Researcher: A phenylalanine sits among the strands of our target, a PepSY domain-containing protein from Sulfolobaceae, on the face addressed by a nanobody design.

Target: MDEEIKSITISTLKKLIGDFDINTLEIKFYQSFKDRYDIYGKFQNKDGVYEFAISVDKKGNIKRDHVNLITPRKVIDEIDKKVHSE

Starting nanobody: QVQLQESGGGLVQPGSSLRLSCAASGFTSSIASMHWVRQAPGKGPEWVSSIILSSGYTNYATSVKGRFSISRDNPSKTLYLQMNSLRPEDSAVYYCAASKSFLGGFFGDYIDYRGQGTQVTVSS

This is the structural model for those sequences.
């Protein structure tokens, strides 16, 4: 079951935004309804940390999607620079 | 089976603050998220803010981020919207809404319950 949700999430996100770092994928919440999954989580790519909310039917069709950059890479790099220089 | 009642609207000058309240009653155990949605005359509904009840996670429309704050008092089941630095474009009927899906704040068609609304008018 977790693998099904993870597989659907990865497939859906690749359709929406292309490749991303699968090892950073974090599924925070999901709900299973009779006709769909509602999934919320986070992932990273070269641009930074994203949040996503997707609604996907049991056939894999995307019903609704929201994908938003919440922490740009510039901000992540600035934090890393401070930690390493101190 | 869930009833929502908004209050706290009014006529204010630009730059003022208002705090909206929404009392929830009835069979509320299935509610996963609560929201504020607003509608100005002649415009479609605009999502304002949401809170996921289980986690306390909050989110805001870009137009209000930094000025508005959503919160909920779990014992009283009251939802609040603190609105600061009000502008004429914030004038609208503000609706409290609830969803059985925690995604109700992202997708308006997942709203299961909506109140009657409270009018906010920021003088021009």
């Amino acid at each position: 079951m977790d693998e099904e949700i993870k597989s659907i999430t990865i497939s859906t996100l690749k359709k929406l935004i292309g490749d991303f770092d699968i090892n950073t994928l974090e599924i925070k919440f999901y709900q299973s309804f009779k006709d769909r999954y509602d999934i919320y989580g986070k992932f990273q790519n070269k641009d930074g940390v994203y949040e996503f909310a997707i609604s996907v039917d049991k056939k894999g069709n995307i019903k609704r999607d929201h994908v938003n950059l919440i922490t740009p890479r510039k901000v992540i790099d600035e934090i890393d620079k401070k930690v390493h220089s101190e | 089976q869930v009833q929502l009642q908004e209050s706290g609207g009014g006529l204010v000058q630009p730059g003022s603050s208002l705090r909206l309240s929404c009392a929830a009653s009835g069979f509320t155990s299935s509610i996963a998220s609560m929201h504020w949605v607003r509608q100005a005359p002649g415009k479609g509904p605009e999502w304002v803010s949401s809170i996921i009840l289980s986690s306390g996670y909050t989110n805001y429309a870009t137009s209000v981020k930094g000025r508005f704050s959503i919160s909920r008092d779990n014992p009283s089941k009251t939802l609040y919207l603190q609105m600061n630095s009000l502008r004429p474009e914030d004038s609208a009927v503000y609706y409290c809404a609830a969803s059985k899906s925690f995604l109700g704040g992202f997708f308006g068609d997942y709203i299961d319950y909506r109140g009657q609304g409270t009018q906010v008018t920021v003088s021009s």

Modeller: That is target Phe29. Numbering runs sequentially along each chain, not by an antibody scheme. Every structure and outcome here is computed, not measured. Each variant is compared with the template, the best design so far.

Researcher: In the binder's CDR3 loop, Asp109 forms a salt bridge with target Arg64. Is D109E likely to hurt?

Modeller: Yes, predicted binding weakens, and no reliable pose emerges. The charge is unchanged, so the bridge may depend on aspartate's shorter reach.

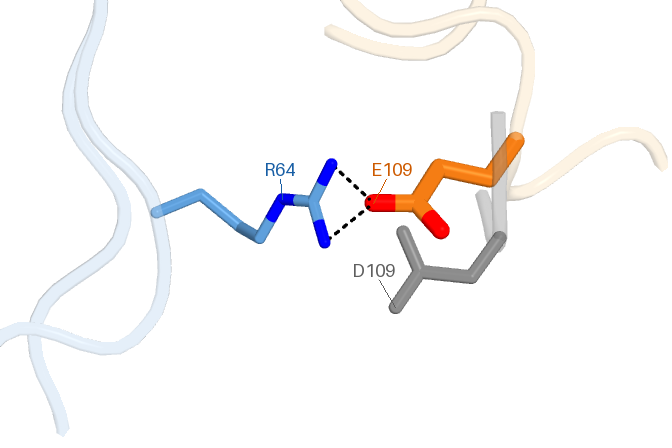
D109E beside target Arg64, with the old side chain gray, the new one orange and target residues blue. Only one of the repeated predictions is pictured each time, with dashes for its possible hydrogen bonds; the discussion ignores those that don't recur across predictions.

Researcher: CDR3's Phe102 contacts target Phe29, Tyr30, Gln31 and Tyr40, with a backbone hydrogen bond to Gln31. What happens with F102H?

Modeller: Predicted binding deteriorates sharply, leaving the pose uncertain. The smaller, more polar ring may suit this aromatic patch poorly.

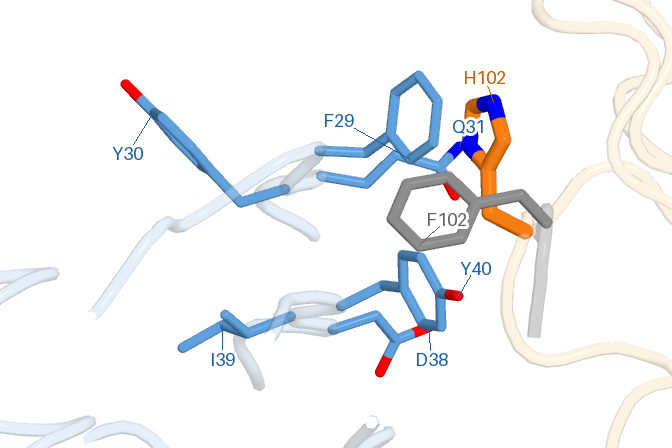
F102H overlaid on the template's pose, near target Phe29, Gln31 and Tyr40.

Researcher: In CDR3, Leu103 touches target Asp38 and Ala53, Phe107 covers Ala53 and Arg64 through His66, and Asp109 pairs with Arg64. Do L103G, F107M and D109N enhance binding?

Modeller: No, it is predicted to fall steeply, with no settled pose. Lost hydrophobic bulk and lost charge could both contribute.

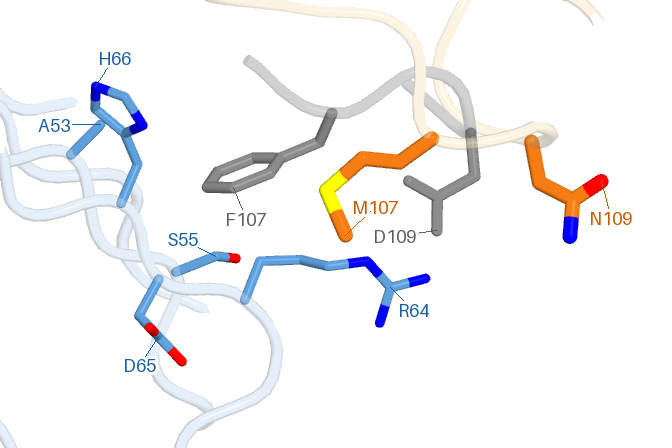
F107M and D109N overlaid on the template's pose, near target Ala53, Arg64 and His66.

Researcher: CDR3's Phe106 rests against target Tyr40, Ala53 and His66. Would dropping F106Q mean missing a better binder?

Modeller: No, modelled binding declines greatly. The pose is unresolved, but a polar amide probably covers this patch poorly.

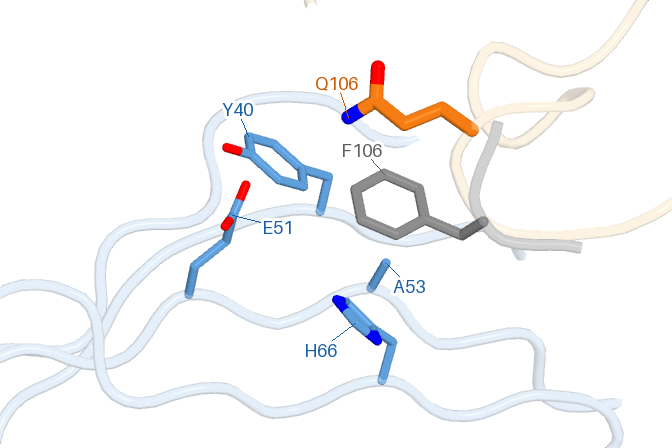
F106Q beside target Tyr40, Ala53 and His66.

Researcher: Back at binder Phe102, against the target's aromatic patch and Gln31, is F102E likely to hurt?

Modeller: No, it is predicted to help, and becomes the template. The pose shifts: Glu102 lies against target Tyr40, while binder Ser55 and Tyr57 hydrogen-bond to target Glu51 and Asn68, respectively. The backbone bonds to target Gln31 disappear. The gain may reflect this rearrangement more than glutamate's own contacts.

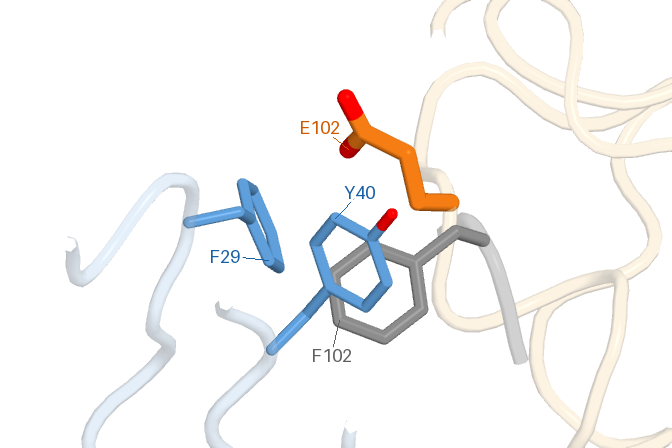
F102E near target Phe29 and Tyr40, with the old binder overlaid on the new pose.

Researcher: Now CDR2's Ser55 bonds to target Glu51, binder Glu102 meets Tyr40, and binder Phe107 covers target Ala53 through Ser55, Arg64 and His66. What happens with S55W, E102I and F107Q?

Modeller: Expected binding is far poorer, without a dependable pose. Losing the serine hydroxyl or the aromatic ring could explain it, though no edit is isolated.

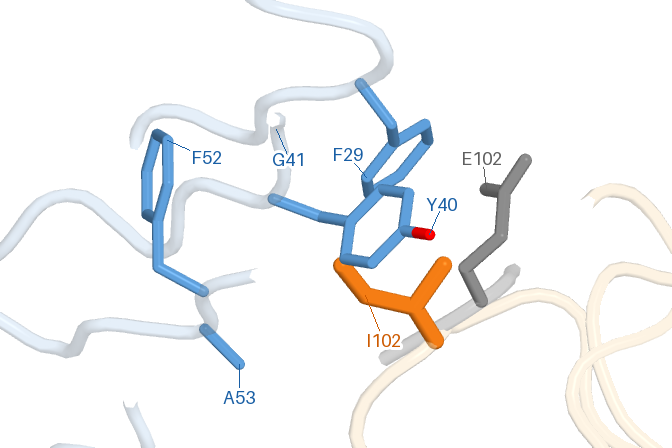
E102I overlaid on the template's pose, near target Phe29 and Tyr40.

Researcher: In CDR3, Ser101 and Tyr110 touch target Phe29, Tyr110 also hydrogen-bonds to Asp38, and Phe107 sits as before. Do S101I, F107R and Y110A enhance binding?

Modeller: No, the prediction is much worse, with no clear placement. Aromatic surface is lost, and the new arginine may repel target Arg64.

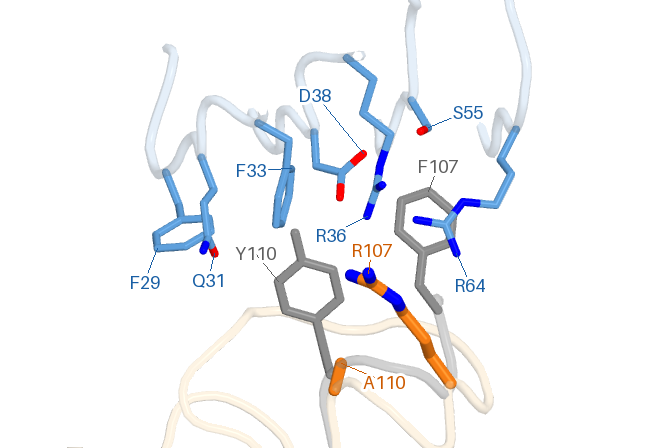
F107R and Y110A overlaid on the template's pose, near target Phe29, Asp38 and Arg64.

Researcher: CDR2's Asn59 has no consistent target contact. Would skipping N59Y mean missing a better binder?

Modeller: No, predicted binding drops heavily on this template, and the pose becomes uncertain. The contacts don't explain it; perhaps this arrangement lacks room for a ring.

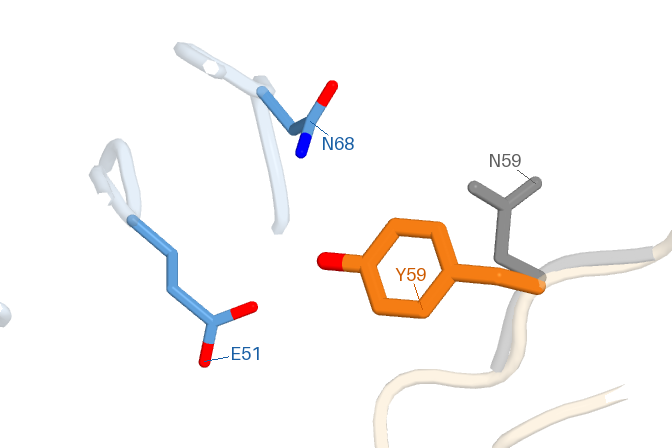
N59Y overlaid on the template's pose, near target Glu51 and Asn68.

Researcher: Binder Ser55 and Glu102 still meet target Glu51 and Tyr40, while binder Phe106 touches both, plus Ala53 and His66. Are S55N, E102F and F106I likely to hurt?

Modeller: No, together they improve predicted binding and carry forward. The pose shifts again. Phe102 regains target Phe29 and the Gln31 backbone bond, Ile106 contacts target Ala53 and His66, and Asn55 has no stable partner. Binder Ile52 and Tyr57 reach Phe29, and binder Asn59 hydrogen-bonds to Tyr40. Better coverage of Phe29 may explain the joint gain.

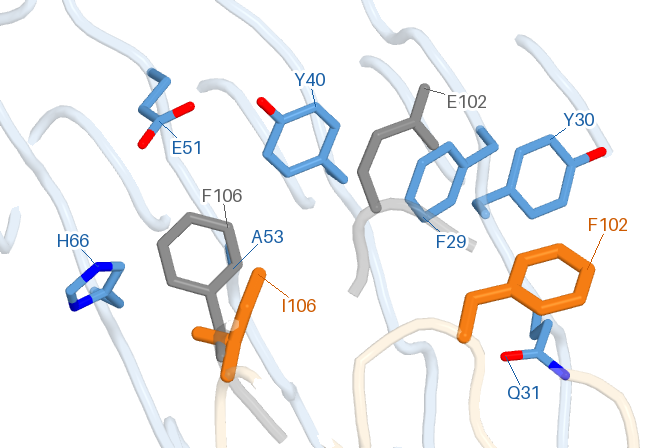
F106I and E102F near target Phe29, Gln31, Ala53 and His66.

Researcher: Binder Ile106 and Phe107 now share target Ala53 and His66, and binder Asp109 pairs with Arg64. What happens with I106H, F107T and D109Q?

Modeller: Computed binding deteriorates severely, and no pose is convincing. Together, these edits probably weaken hydrophobic packing and remove the salt bridge.

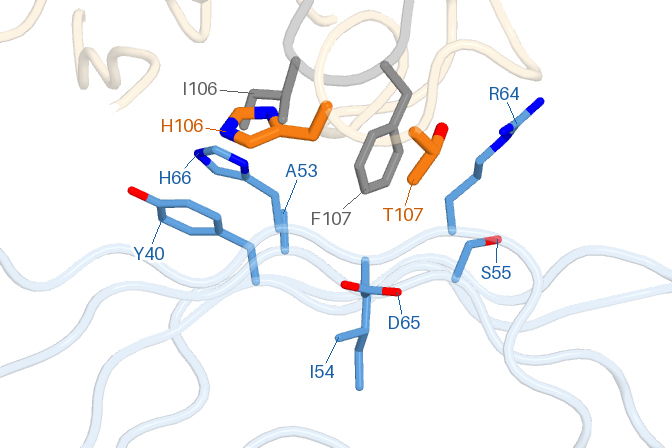
F107T and I106H near target Ala53, Arg64 and His66.

Researcher: In CDR3, Lys100 makes a backbone bond to target Gln31, and Ile106 touches Ala53 and His66. Binder Tyr110 lies against target Arg36 and Arg64, hydrogen-bonding to target Ser55. Do K100N, I106F and Y110S enhance binding?

Modeller: No, it is greatly diminished in the prediction, with the pose unresolved. Losing tyrosine's reach may contribute, but the effects cannot be separated.

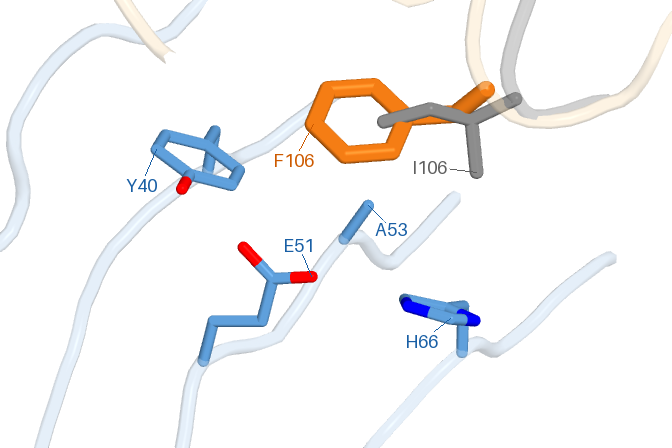
I106F beside target Tyr40, Ala53 and His66.

Researcher: Binder Ser101 hydrogen-bonds to target Asp38, Phe102 meets target Phe29 and Gln31, and Phe107 spans target Ala53, Ile54 and Arg64 through His66. Would omitting the S101N, F102Q and F107N variant cost us a better binder?

Modeller: No, expected binding is far weaker, with no trustworthy pose. Amides probably cannot replace the rings' broad nonpolar surfaces.

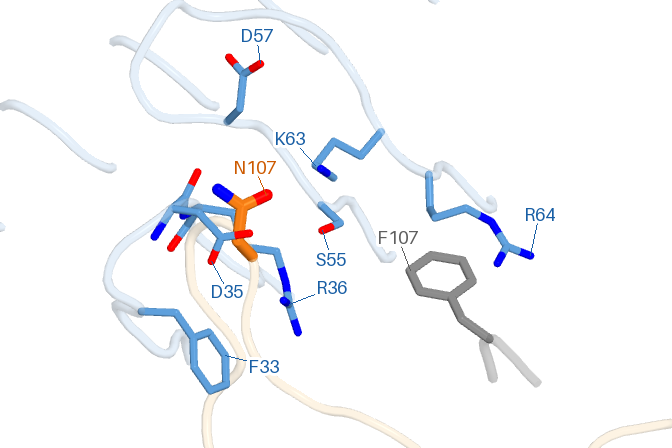
F107N overlaid on the template's pose, near target Arg36, Ser55 and Arg64.

Researcher: Binder Phe102, Phe107 and Tyr110 cover the target around Phe29, Ala53 and Arg36, respectively. Are F102S, F107S and Y110D likely to hurt?

Modeller: Yes, badly, according to the prediction, which finds no firm placement. Small polar replacements presumably strip away much of the packing.

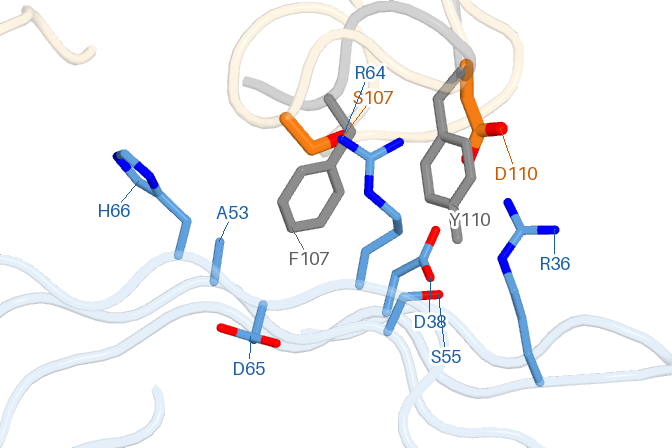
F107S and Y110D overlaid on the template's pose, near target Arg36, Ala53 and Arg64.

Researcher: CDR2's Tyr57 leans on target Phe29. What happens with Y57W?

Modeller: Predicted binding worsens greatly. Trp57 touches target Lys28 and Phe29, binder Tyr110 leaves target Arg64, and framework Lys65 moves away from the like-charged target Lys42. These changes don't explain so large a loss.

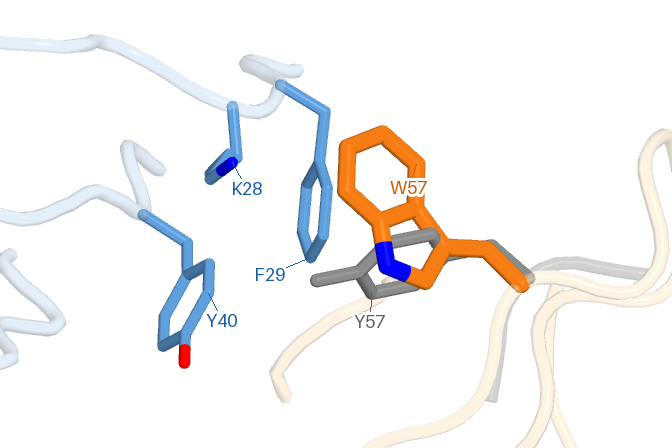
Y57W beside target Lys28, Phe29 and Tyr40.

Researcher: CDR1's Ala32 grazes target Gln31, CDR3's Gly104 has no regular partner, and Ile106 meets target Ala53 and His66. Do A32S, G104P and I106F enhance binding?

Modeller: No, modelled binding is much diminished and the pose is unclear. Earlier templates accommodate Phe106, so proline distorting the loop is plausible, though unproven.

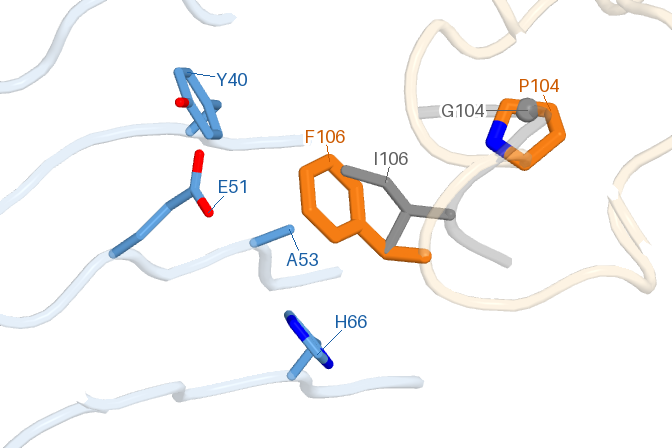
I106F and G104P near target Tyr40, Ala53 and His66.

Researcher: Binder Ser101 hydrogen-bonds to target Asp38. Would dropping S101M mean missing a better binder?

Modeller: No, predicted binding declines sharply, without a reliable pose. Methionine lacks the hydroxyl and probably crowds the carboxylate.

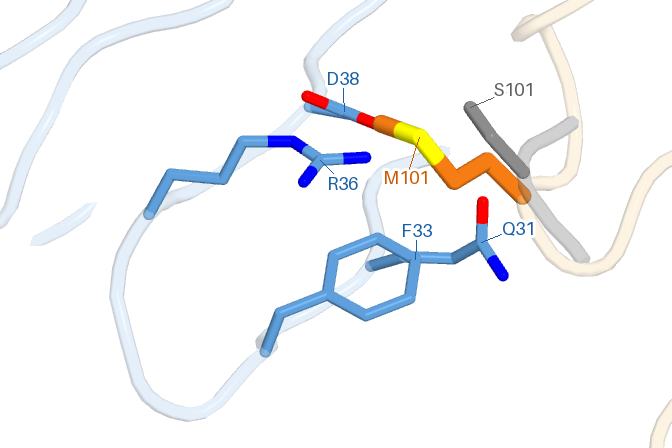
S101M overlaid on the template's pose, near target Phe33 and Asp38.

Researcher: In this template, binder Asn59 touches and hydrogen-bonds to target Tyr40. Is N59Y likely to hurt here?

Modeller: No, it is predicted to help greatly, and joins the template. Tyr59 gives up the hydrogen bond but nestles against target Phe29 and Tyr40. The same edit fares badly on the earlier template, so the shifted pose probably brings these rings within reach.

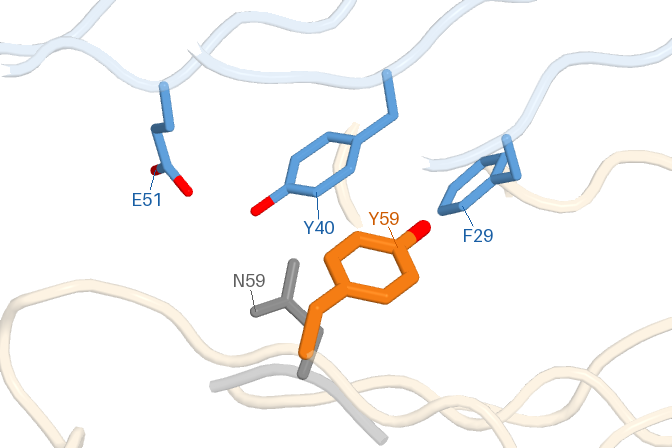
N59Y beside target Phe29, Tyr40 and Glu51.

Researcher: Binder Tyr110 rests on target Arg36 and Ser55, hydrogen-bonding to the latter. What happens with Y110G?

Modeller: Predicted binding deteriorates, so the template stays. Gly110 makes no lasting contact. Framework Lys65 gains a salt bridge to target Glu51, but binder Ile106 loses target Tyr40 and Phe107 loses target His66, suggesting that tyrosine also helps seat the loop.

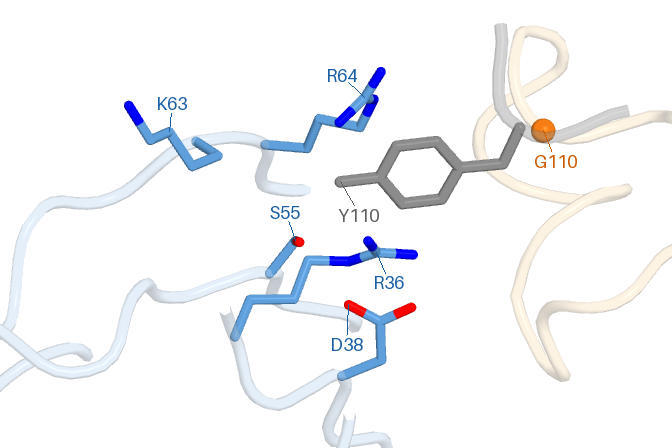
Y110G beside target Arg36 and Ser55.

Researcher: Which design ranks best overall?

Modeller: The one carrying S55N, N59Y and F106I, predicted to bind far better than the start, with a confidently modelled interface.

Final nanobody: QVQLQESGGGLVQPGSSLRLSCAASGFTSSIASMHWVRQAPGKGPEWVSSIILSNGYTYYATSVKGRFSISRDNPSKTLYLQMNSLRPEDSAVYYCAASKSFLGGIFGDYIDYRGQGTQVTVSS

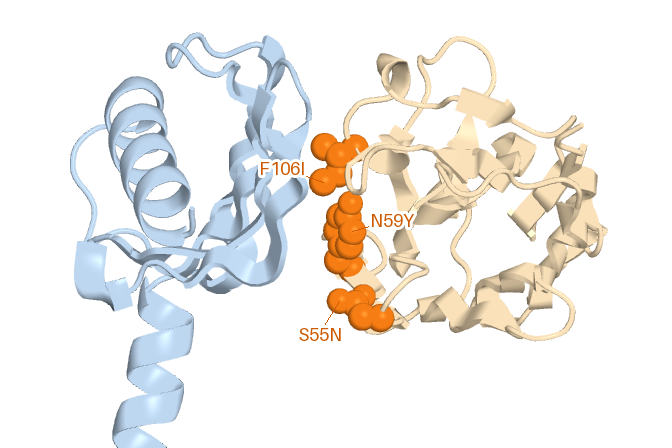
The final complex, with the target pale blue, the binder pale orange and side chains differing from the start as orange spheres.

Researcher: What does this target want from a binder?

Modeller: The predictions favor hydrophobic coverage of its strands. Binder Ile52, Tyr57, Tyr59, Phe102 and Leu103 surround target Phe29, while a nonpolar residue at 106 and Phe107 cover target Ala53 and His66, although Phe107 is never edited alone. They also favor precisely sized polar partners: Ser101 for target Asp38, Asp109 for target Arg64, and Tyr110 for target Ser55, alongside backbone bonds from positions 100 and 102 to target Gln31.

In the binder, they disfavor tryptophan at 57, methionine at 101, histidine at 102, glutamine at 106, glutamate at 109 and glycine at 110. Some preferences depend on the pose: Glu102 is favored with a shifted arrangement, and Tyr59 where it can meet the target's Phe29 and Tyr40.